Side-chain substitutions in a nanobody against a DUF1642 domain-containing protein

The target, a DUF1642 domain-containing protein: MKNITQEYVDGIKKHDGFIVVKVPVVSEGVASWFEENKDNLGLEIWMYIYNFDKHKNECDSFCMFMNDKSGKQFETLVSMQYGYYVQKEVIE

The starting nanobody: QVQLQESGGGLVQAGGSLRLSCTTSGFPISTGRNSWFRQAPGEEREFVGAIYSFIGGTDYADSVKGRFTISRDNAKNTFYLQMNSLKTEDTAVYYCARRRRIGPGLYEDVWGQGTQVTVSS

Structure prediction before any mutation:
Amino acid sequence: MKNITQEYVDGIKKHDGFIVVKVPVVSEGVASWFEENKDNLGLEIWMYIYNFDKHKNECDSFCMFMNDKSGKQFETLVSMQYGYYVQKEVIE
Amino acid sequence: QVQLQESGGGLVQAGGSLRLSCTTSGFPISTGRNSWFRQAPGEEREFVGAIYSFIGGTDYADSVKGRFTISRDNAKNTFYLQMNSLKTEDTAVYYCARRRRIGPGLYEDVWGQGTQVTVSS
């Protein structure tokens, strides 16, 4: 079994009036897409979905993440604006 | 114009190793998504793995995790697929592919010609 390491931006725990934000854990592919597109996130998400059939022939990890019928991928992408962990594979 | 050329395919015994190279011209290898895909006869094209420009990380399909490693050499404008512990089910034509963003939600994909990898028992 491969060693897996996460690289993070931690949410702030609730303490004396501060609000704790739980942040998502995402793959390198999702993180890479988010960082490339975060300045115009809403439009980029919409355009990705609008053109989804064009992505199916090269369905990488982000494409698979977006093909989630639960709809949770949208909650994840929006919440990444407040911080997220990147799931990294560490091979030793 | 961006062009991709795979090399390094061939015949190898199960348990063996092989390294594929993808050399590109035009845009620097450090931009966009640099990917490997494979296609066995009668099968759909399958994602193998990618190396990403923004965080330098890699993704792999579950079927190859721990056995395959993607790396790049920016000076040579080349990225690689190191395949270890090869199995007969890894037999396929391997394609390198490069994706760049050309607008909101719009991508340009460039594919190599493919290189045959055959793993014999």
């Amino acid at each position: 079994m491969k060693n897996i390491t996460q690289e993070y931006v931690d949410g702030i725990k609730k303490h004396d009036g501060f609000i704790v934000v739980k942040v998502p854990v995402v793959s390198e592919g999702v993180a890479s897409w988010f960082e490339e597109n975060k300045d115009n996130l809403g439009l980029e998400i919409w355009m990705y979905i609008y053109n989804f059939d064009k992505h199916k022939n090269e369905c990488d990890s982000f494409c698979m993440f977006m093909n989630d019928k639960s709809g949770k991928q949208f909650e994840t992408l929006v919440s990444m604006q407040y911080g997220y962990y990147v799931q990294k594979e560490v091979i030793e | 114009q961006v062009q991709l050329q795979e090399s390094g395919g061939g015949l190898v015994q199960a348990g063996g190793s092989l390294r594929l190279s993808c050399t590109t011209s035009g845009f620097p290898i450090s931009t966009g998504r640099n990917s490997w895909f494979r296609q066995a006869p009668g099968e759909e094209r399958e994602f193998v793995g990618a190396i990403y420009s923004f965080i330098g990380g890699t993704d792999y399909a579950d079927s190859v995790k721990g056995r395959f490693t993607i790396s790049r050499d920016n000076a040579k404008n080349t990225f690689y697929l190191q395949m270890n512990s090869l199995k007969t089910e890894d037999t396929a034509v391997y394609y390198c592919a490069r994706r760049r963003r050309i607008g909101p939600g719009l991508y340009e994909d460039v594919w190599g010609q493919g290189t045959q990898v055959t793993v014999s028992s």

The site is largely helical and rich in acidic residues, including target E28, E36, E44, E58 and D60. The binder's CDR2 lies against target E28, G29 and S32, its CDR3 reaches W33, L43, E44 and H55, and its framework aromatics rest on the loop carrying E58 and D60. Numbering is sequential along each chain and follows no antibody scheme.

All structures and binding effects here are computed rather than measured. Each step modifies the incumbent, the best design so far, and substitutions carry forward only where stated.

1. T31A in CDR1 and I55L in CDR2 leave predicted affinity about the same. Neither threonine nor alanine at 31 holds a steady target contact. I55 only grazes target E28 and leucine makes no lasting contact, so there appears to be little to lose.

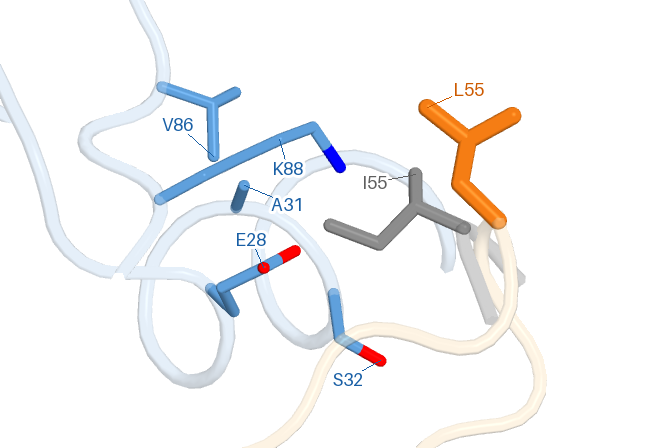
I55L beside target E28, A31, S32, V86 and K88, with the old side chain gray, the new one orange and target residues blue. Here and below, any dashes link polar atoms that lie close in one sampled model; some don't hold up in repeat predictions, and the text doesn't count them.

2. R101G and G105H, both in CDR3, give a weaker binder than the incumbent by the model's reckoning. R101 had rested on target E36, hydrogen-bonded to N37 and formed a salt bridge with E44, which the binder's G105 backbone also engaged. The variant cannot be placed reliably, and lost charge pairing, added bulk or both could be responsible.

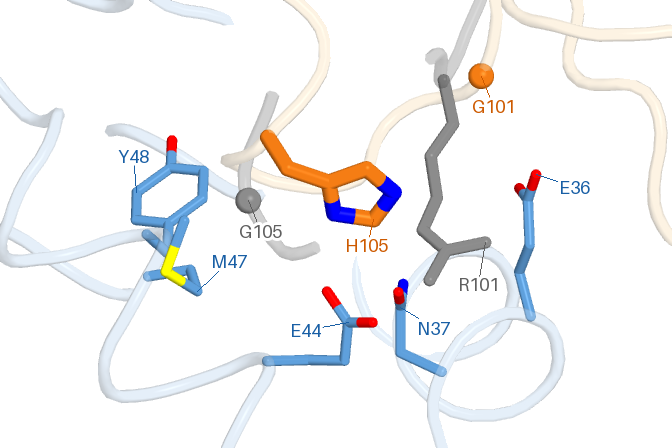
R101G and G105H with target E36, N37, E44, M47 and Y48.

3. D109N in CDR3 seems to help predicted binding greatly. Aspartate had put a negative charge beside target E58, whereas the similarly sized, neutral asparagine hydrogen-bonds to it. Turning repulsion into attraction probably explains the gain. Nearby, binder P104 now meets target M47, binder L106 meets target N51, and binder Y107 replaces R101 as the partner of target N37. This variant becomes the incumbent.

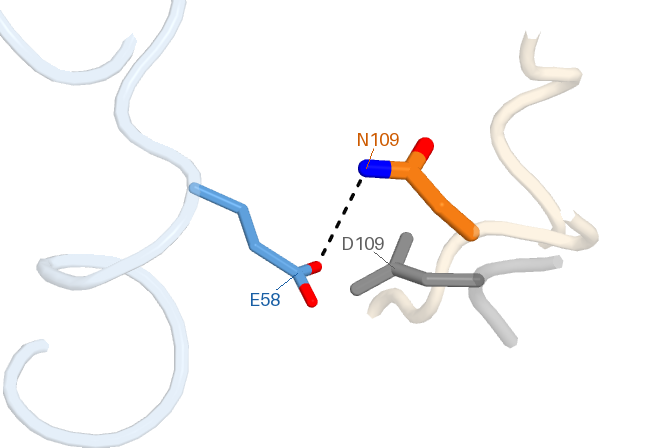
D109N with target E58.

4. With Y107V in CDR3, the binder is predicted to underperform the incumbent by a wide margin. Tyrosine had hydrogen-bonded to target W33 and N37 and lain against Y48 and H55, with a backbone bond to H55 as well. Valine has neither the ring nor the hydroxyl, which may be why no dependable binding arrangement emerges.

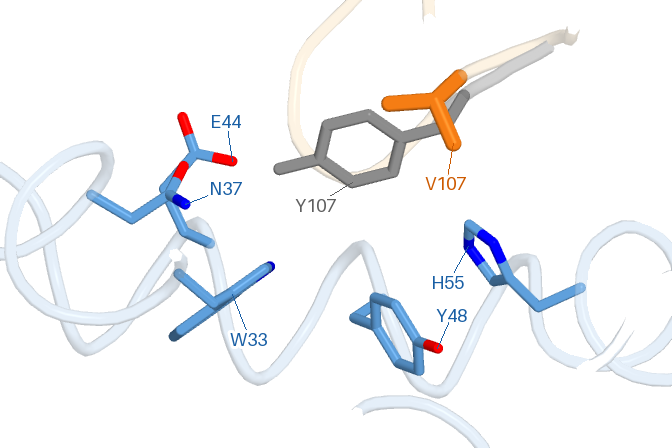
Y107V with target W33, N37, E44, Y48 and H55.

5. Predicted affinity for the CDR1 variant I29L is essentially unchanged. Neither isomer keeps in touch with the target, so moving the side chain's branch point presumably matters little to the interface.

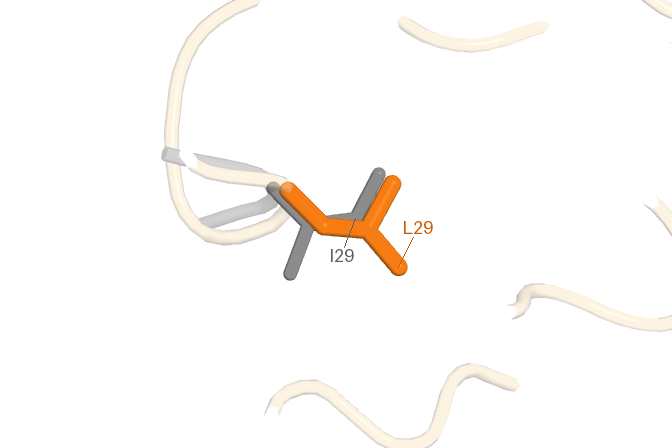
I29L, with no target residue near enough to draw.

6. R101K in CDR3 makes a stronger binder than the incumbent, as modelled. Lysine preserves the salt bridge to target E44 and adds a hydrogen bond to N37, one that arginine lost in step 3. Its compact charged tip may fit between these partners more easily. The substitution carries forward.

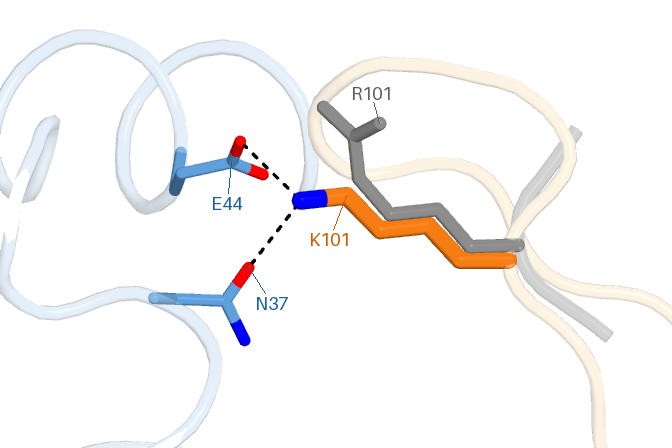
R101K with target N37 and E44.

7. G105S in CDR3 appears to hurt computed binding. Serine retains the backbone bond to target E44, adds hydrogen bonds to E44 and H55, and touches M47 and Y48. However, binder F47 and Y52 lose contacts with target S61, and binder Y107 stops packing against target W33. Making room for even a small side chain may disturb the wider fit.

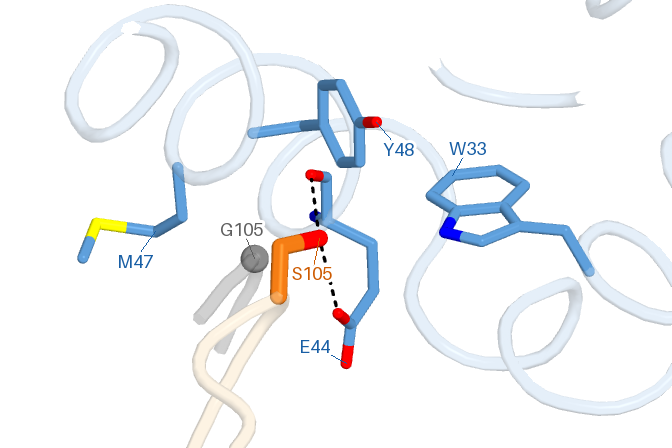
G105S with target W33, E44, M47 and Y48.

8. With Y52W in CDR2 and G105I in CDR3, the binder falls far below the incumbent in predicted affinity. Y52 had covered target E28, G29 and S32 and hydrogen-bonded to S61, while binder G105 bonded to target E44. The variant's placement is uncertain. Step 7 casts suspicion on isoleucine, but tryptophan's effect is not isolated.

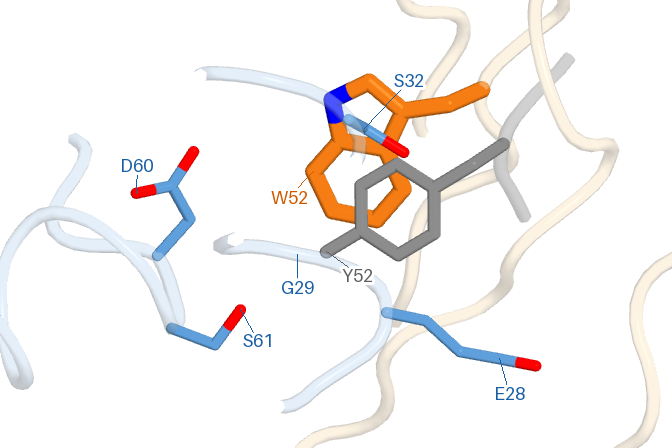
Y52W with target E28, G29, S32, D60 and S61.

9. Predicted affinity for Y52T in CDR2 stays about level. Threonine keeps only the contact with target S32, giving up E28, G29 and S61. Meanwhile binder R33 gains a hydrogen bond to target S61, and binder R99 switches its salt bridge from target D60 to E36. These adjustments may offset the missing ring.

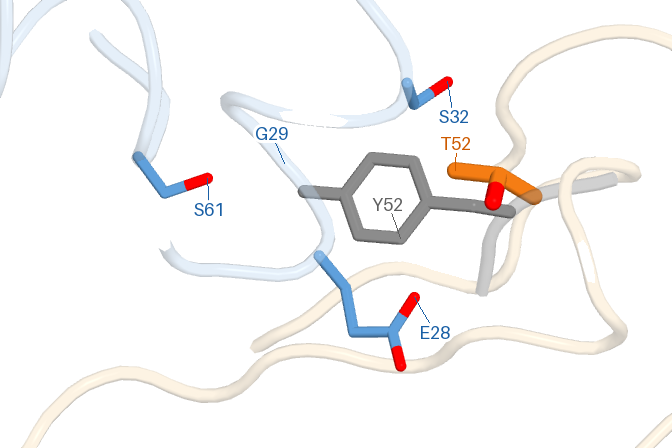
Y52T with target E28, G29, S32 and S61.

10. I55W in CDR2 with G105L in CDR3 gives a far weaker binder in the model. In the incumbent, I55 leans on target E28 and V86, and the G105 backbone bonds to target E44. The variant has no trustworthy geometry to compare. Crowding at 105 is plausible, although tryptophan could contribute.

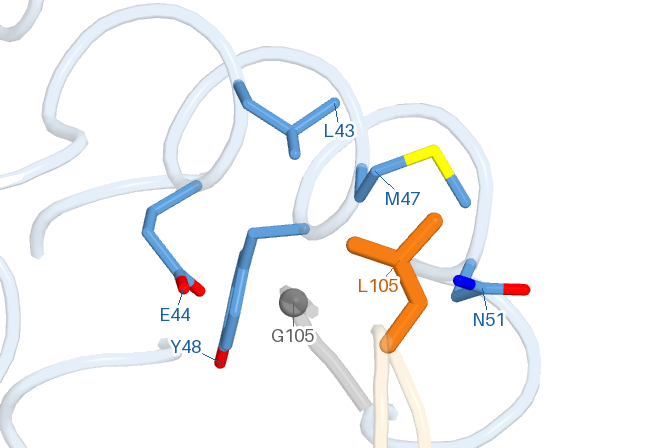
G105L laid onto the earlier design's pose, with target L43, E44, M47, Y48 and N51.

11. G105F and Y107T, both in CDR3, seem to damage predicted binding severely. Phenylalanine adds bulk where glycine approached target E44, and threonine removes the side chain that engaged target W33, N37, Y48 and H55. No convincing complex results. Steps 4 and 7 suggest that either position could account for a loss.

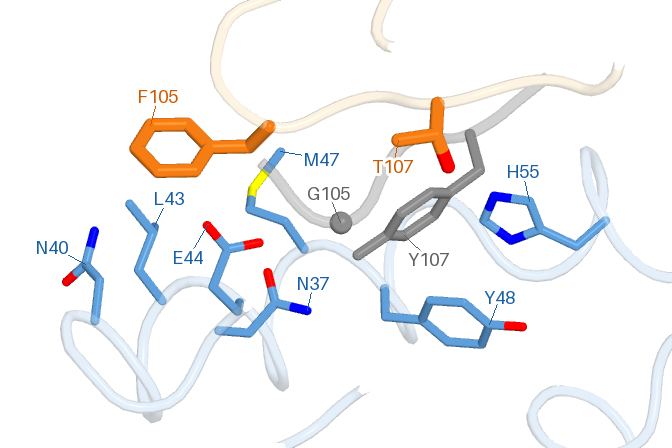
G105F and Y107T laid onto the earlier design's pose, with target N37, N40, L43, E44, M47, Y48 and H55.

12. With I55R in CDR2, the binder is expected to outperform the incumbent. Isoleucine simply rested against target E28 and V86. Arginine still touches V86 and forms a salt bridge with E28, so its aliphatic stem and positive tip appear to suit this mixed surface. The substitution is kept.

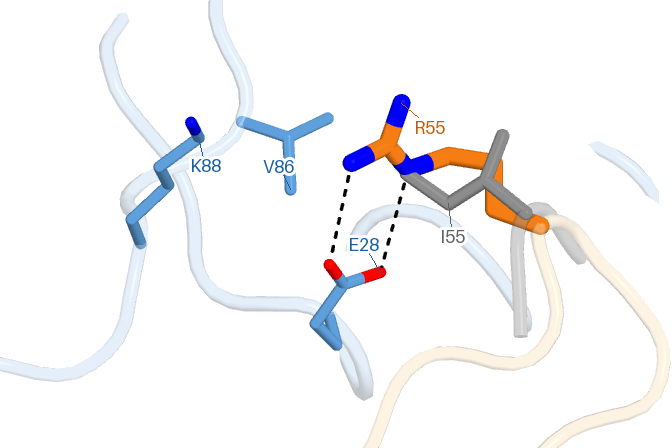
I55R with target E28, V86 and K88.

13. Predicted affinity for R55L in CDR2 hardly moves. The salt bridge to target E28 and the contact with V86 disappear, and leucine finds no steady partner, while binder F37 gains contact with target D60. Leucine has now tied with both isoleucine and arginine, in different backgrounds. The contacts do not fully explain this, and the salt bridge cannot be considered essential.

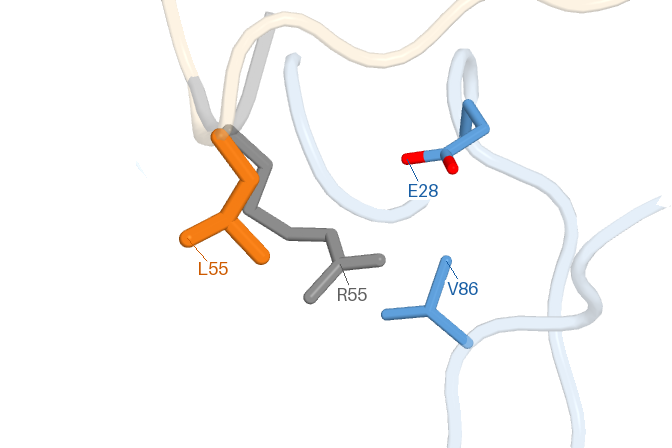
R55L with target E28 and V86.

14. R33Q in CDR1 and F54S in CDR2 yield a stronger binder by the model's estimate. Position 33 trades a salt bridge with target E36 for a hydrogen bond to D60, and serine gives up phenylalanine's packing against target A31, S32 and E35. Binder R99 takes over target E36 and binder F37 meets target D60, while binder Y52 and R55 release target S61 and V86, respectively. A better allocation of polar partners may be the cause, but neither substitution can be credited alone. Both carry forward.

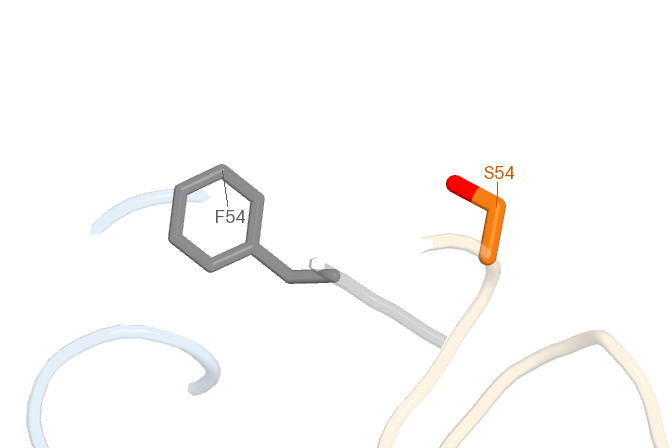
F54S, with the old binder laid onto the new pose and no target residue near enough to draw.

15. S54L and R55L, both in CDR2, seem not to matter for predicted binding. L54 reaches target A31 and E35, where serine had no stable contact. L55 gives up arginine's salt bridge to target E28 but avoids its like-charge approach to K88, and rests on E28 and V86. The backbone of binder residues 55 to 57 also bonds to target E28. Gains and losses may cancel.

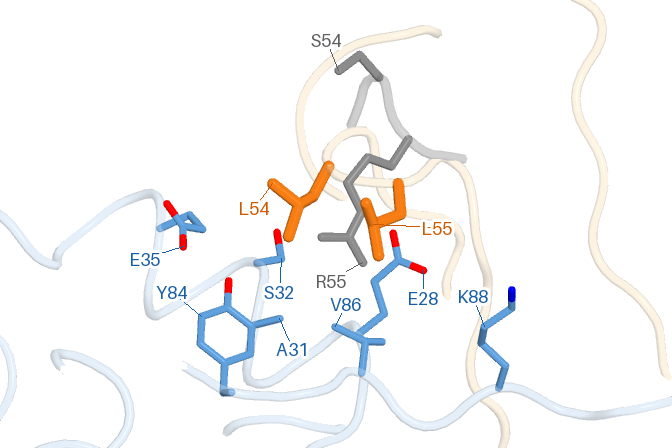
S54L and R55L with target E28, A31, S32, E35, Y84, V86 and K88.

16. With Y52Q in CDR2, the binder roughly matches the incumbent in computed affinity. Glutamine lies against target E28, G29 and S32 as tyrosine did. Together with step 9, this suggests that the patch does not require an aromatic ring.

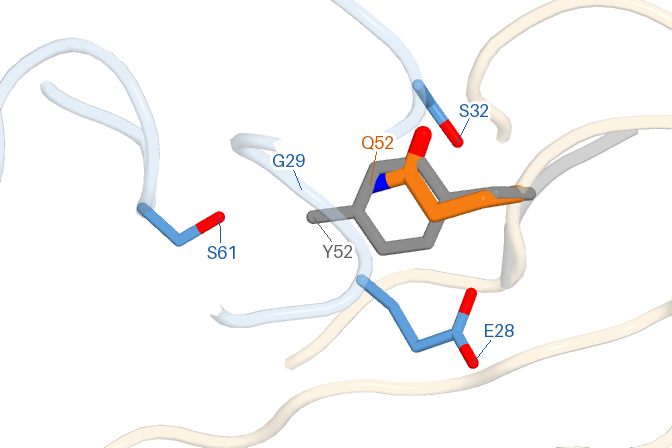
Y52Q with target E28, G29, S32 and S61.

The best design overall comes from step 14. It carries R33Q, F54S, I55R, R101K and D109N, has a confidently modelled interface, and is predicted to bind far better than the start.

Its sequence: QVQLQESGGGLVQAGGSLRLSCTTSGFPISTGQNSWFRQAPGEEREFVGAIYSSRGGTDYADSVKGRFTISRDNAKNTFYLQMNSLKTEDTAVYYCARRRKIGPGLYENVWGQGTQVTVSS

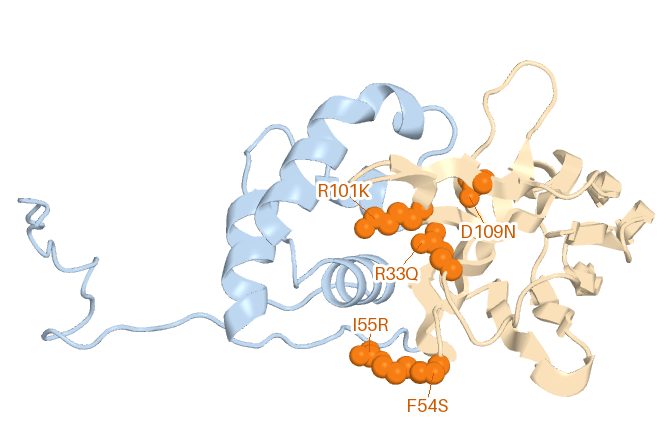
The whole final complex, with the target pale blue, the binder pale orange and side chains that differ from the start as orange spheres.

The predictions favor a binder anchored through CDR3. They prefer tyrosine at 107 against target W33, N37, Y48 and H55, lysine at 101 for target N37 and E44, a neutral amide at 109 beside target E58, and glycine at 105, where the backbone approaches target E44. Binder R99, P104 and L106 and the framework aromatics F37, F47 and W111 add modelled contacts, though none is varied here.

CDR1 and CDR2 allow more freedom. Binder Q33 and S54 are favored as a pair, position 52 accepts tyrosine, threonine or glutamine, and position 55 accepts arginine or leucine. The predictions argue against a negative charge next to target E58, a small replacement for binder Y107, and a side chain at 105, even one that adds local contacts.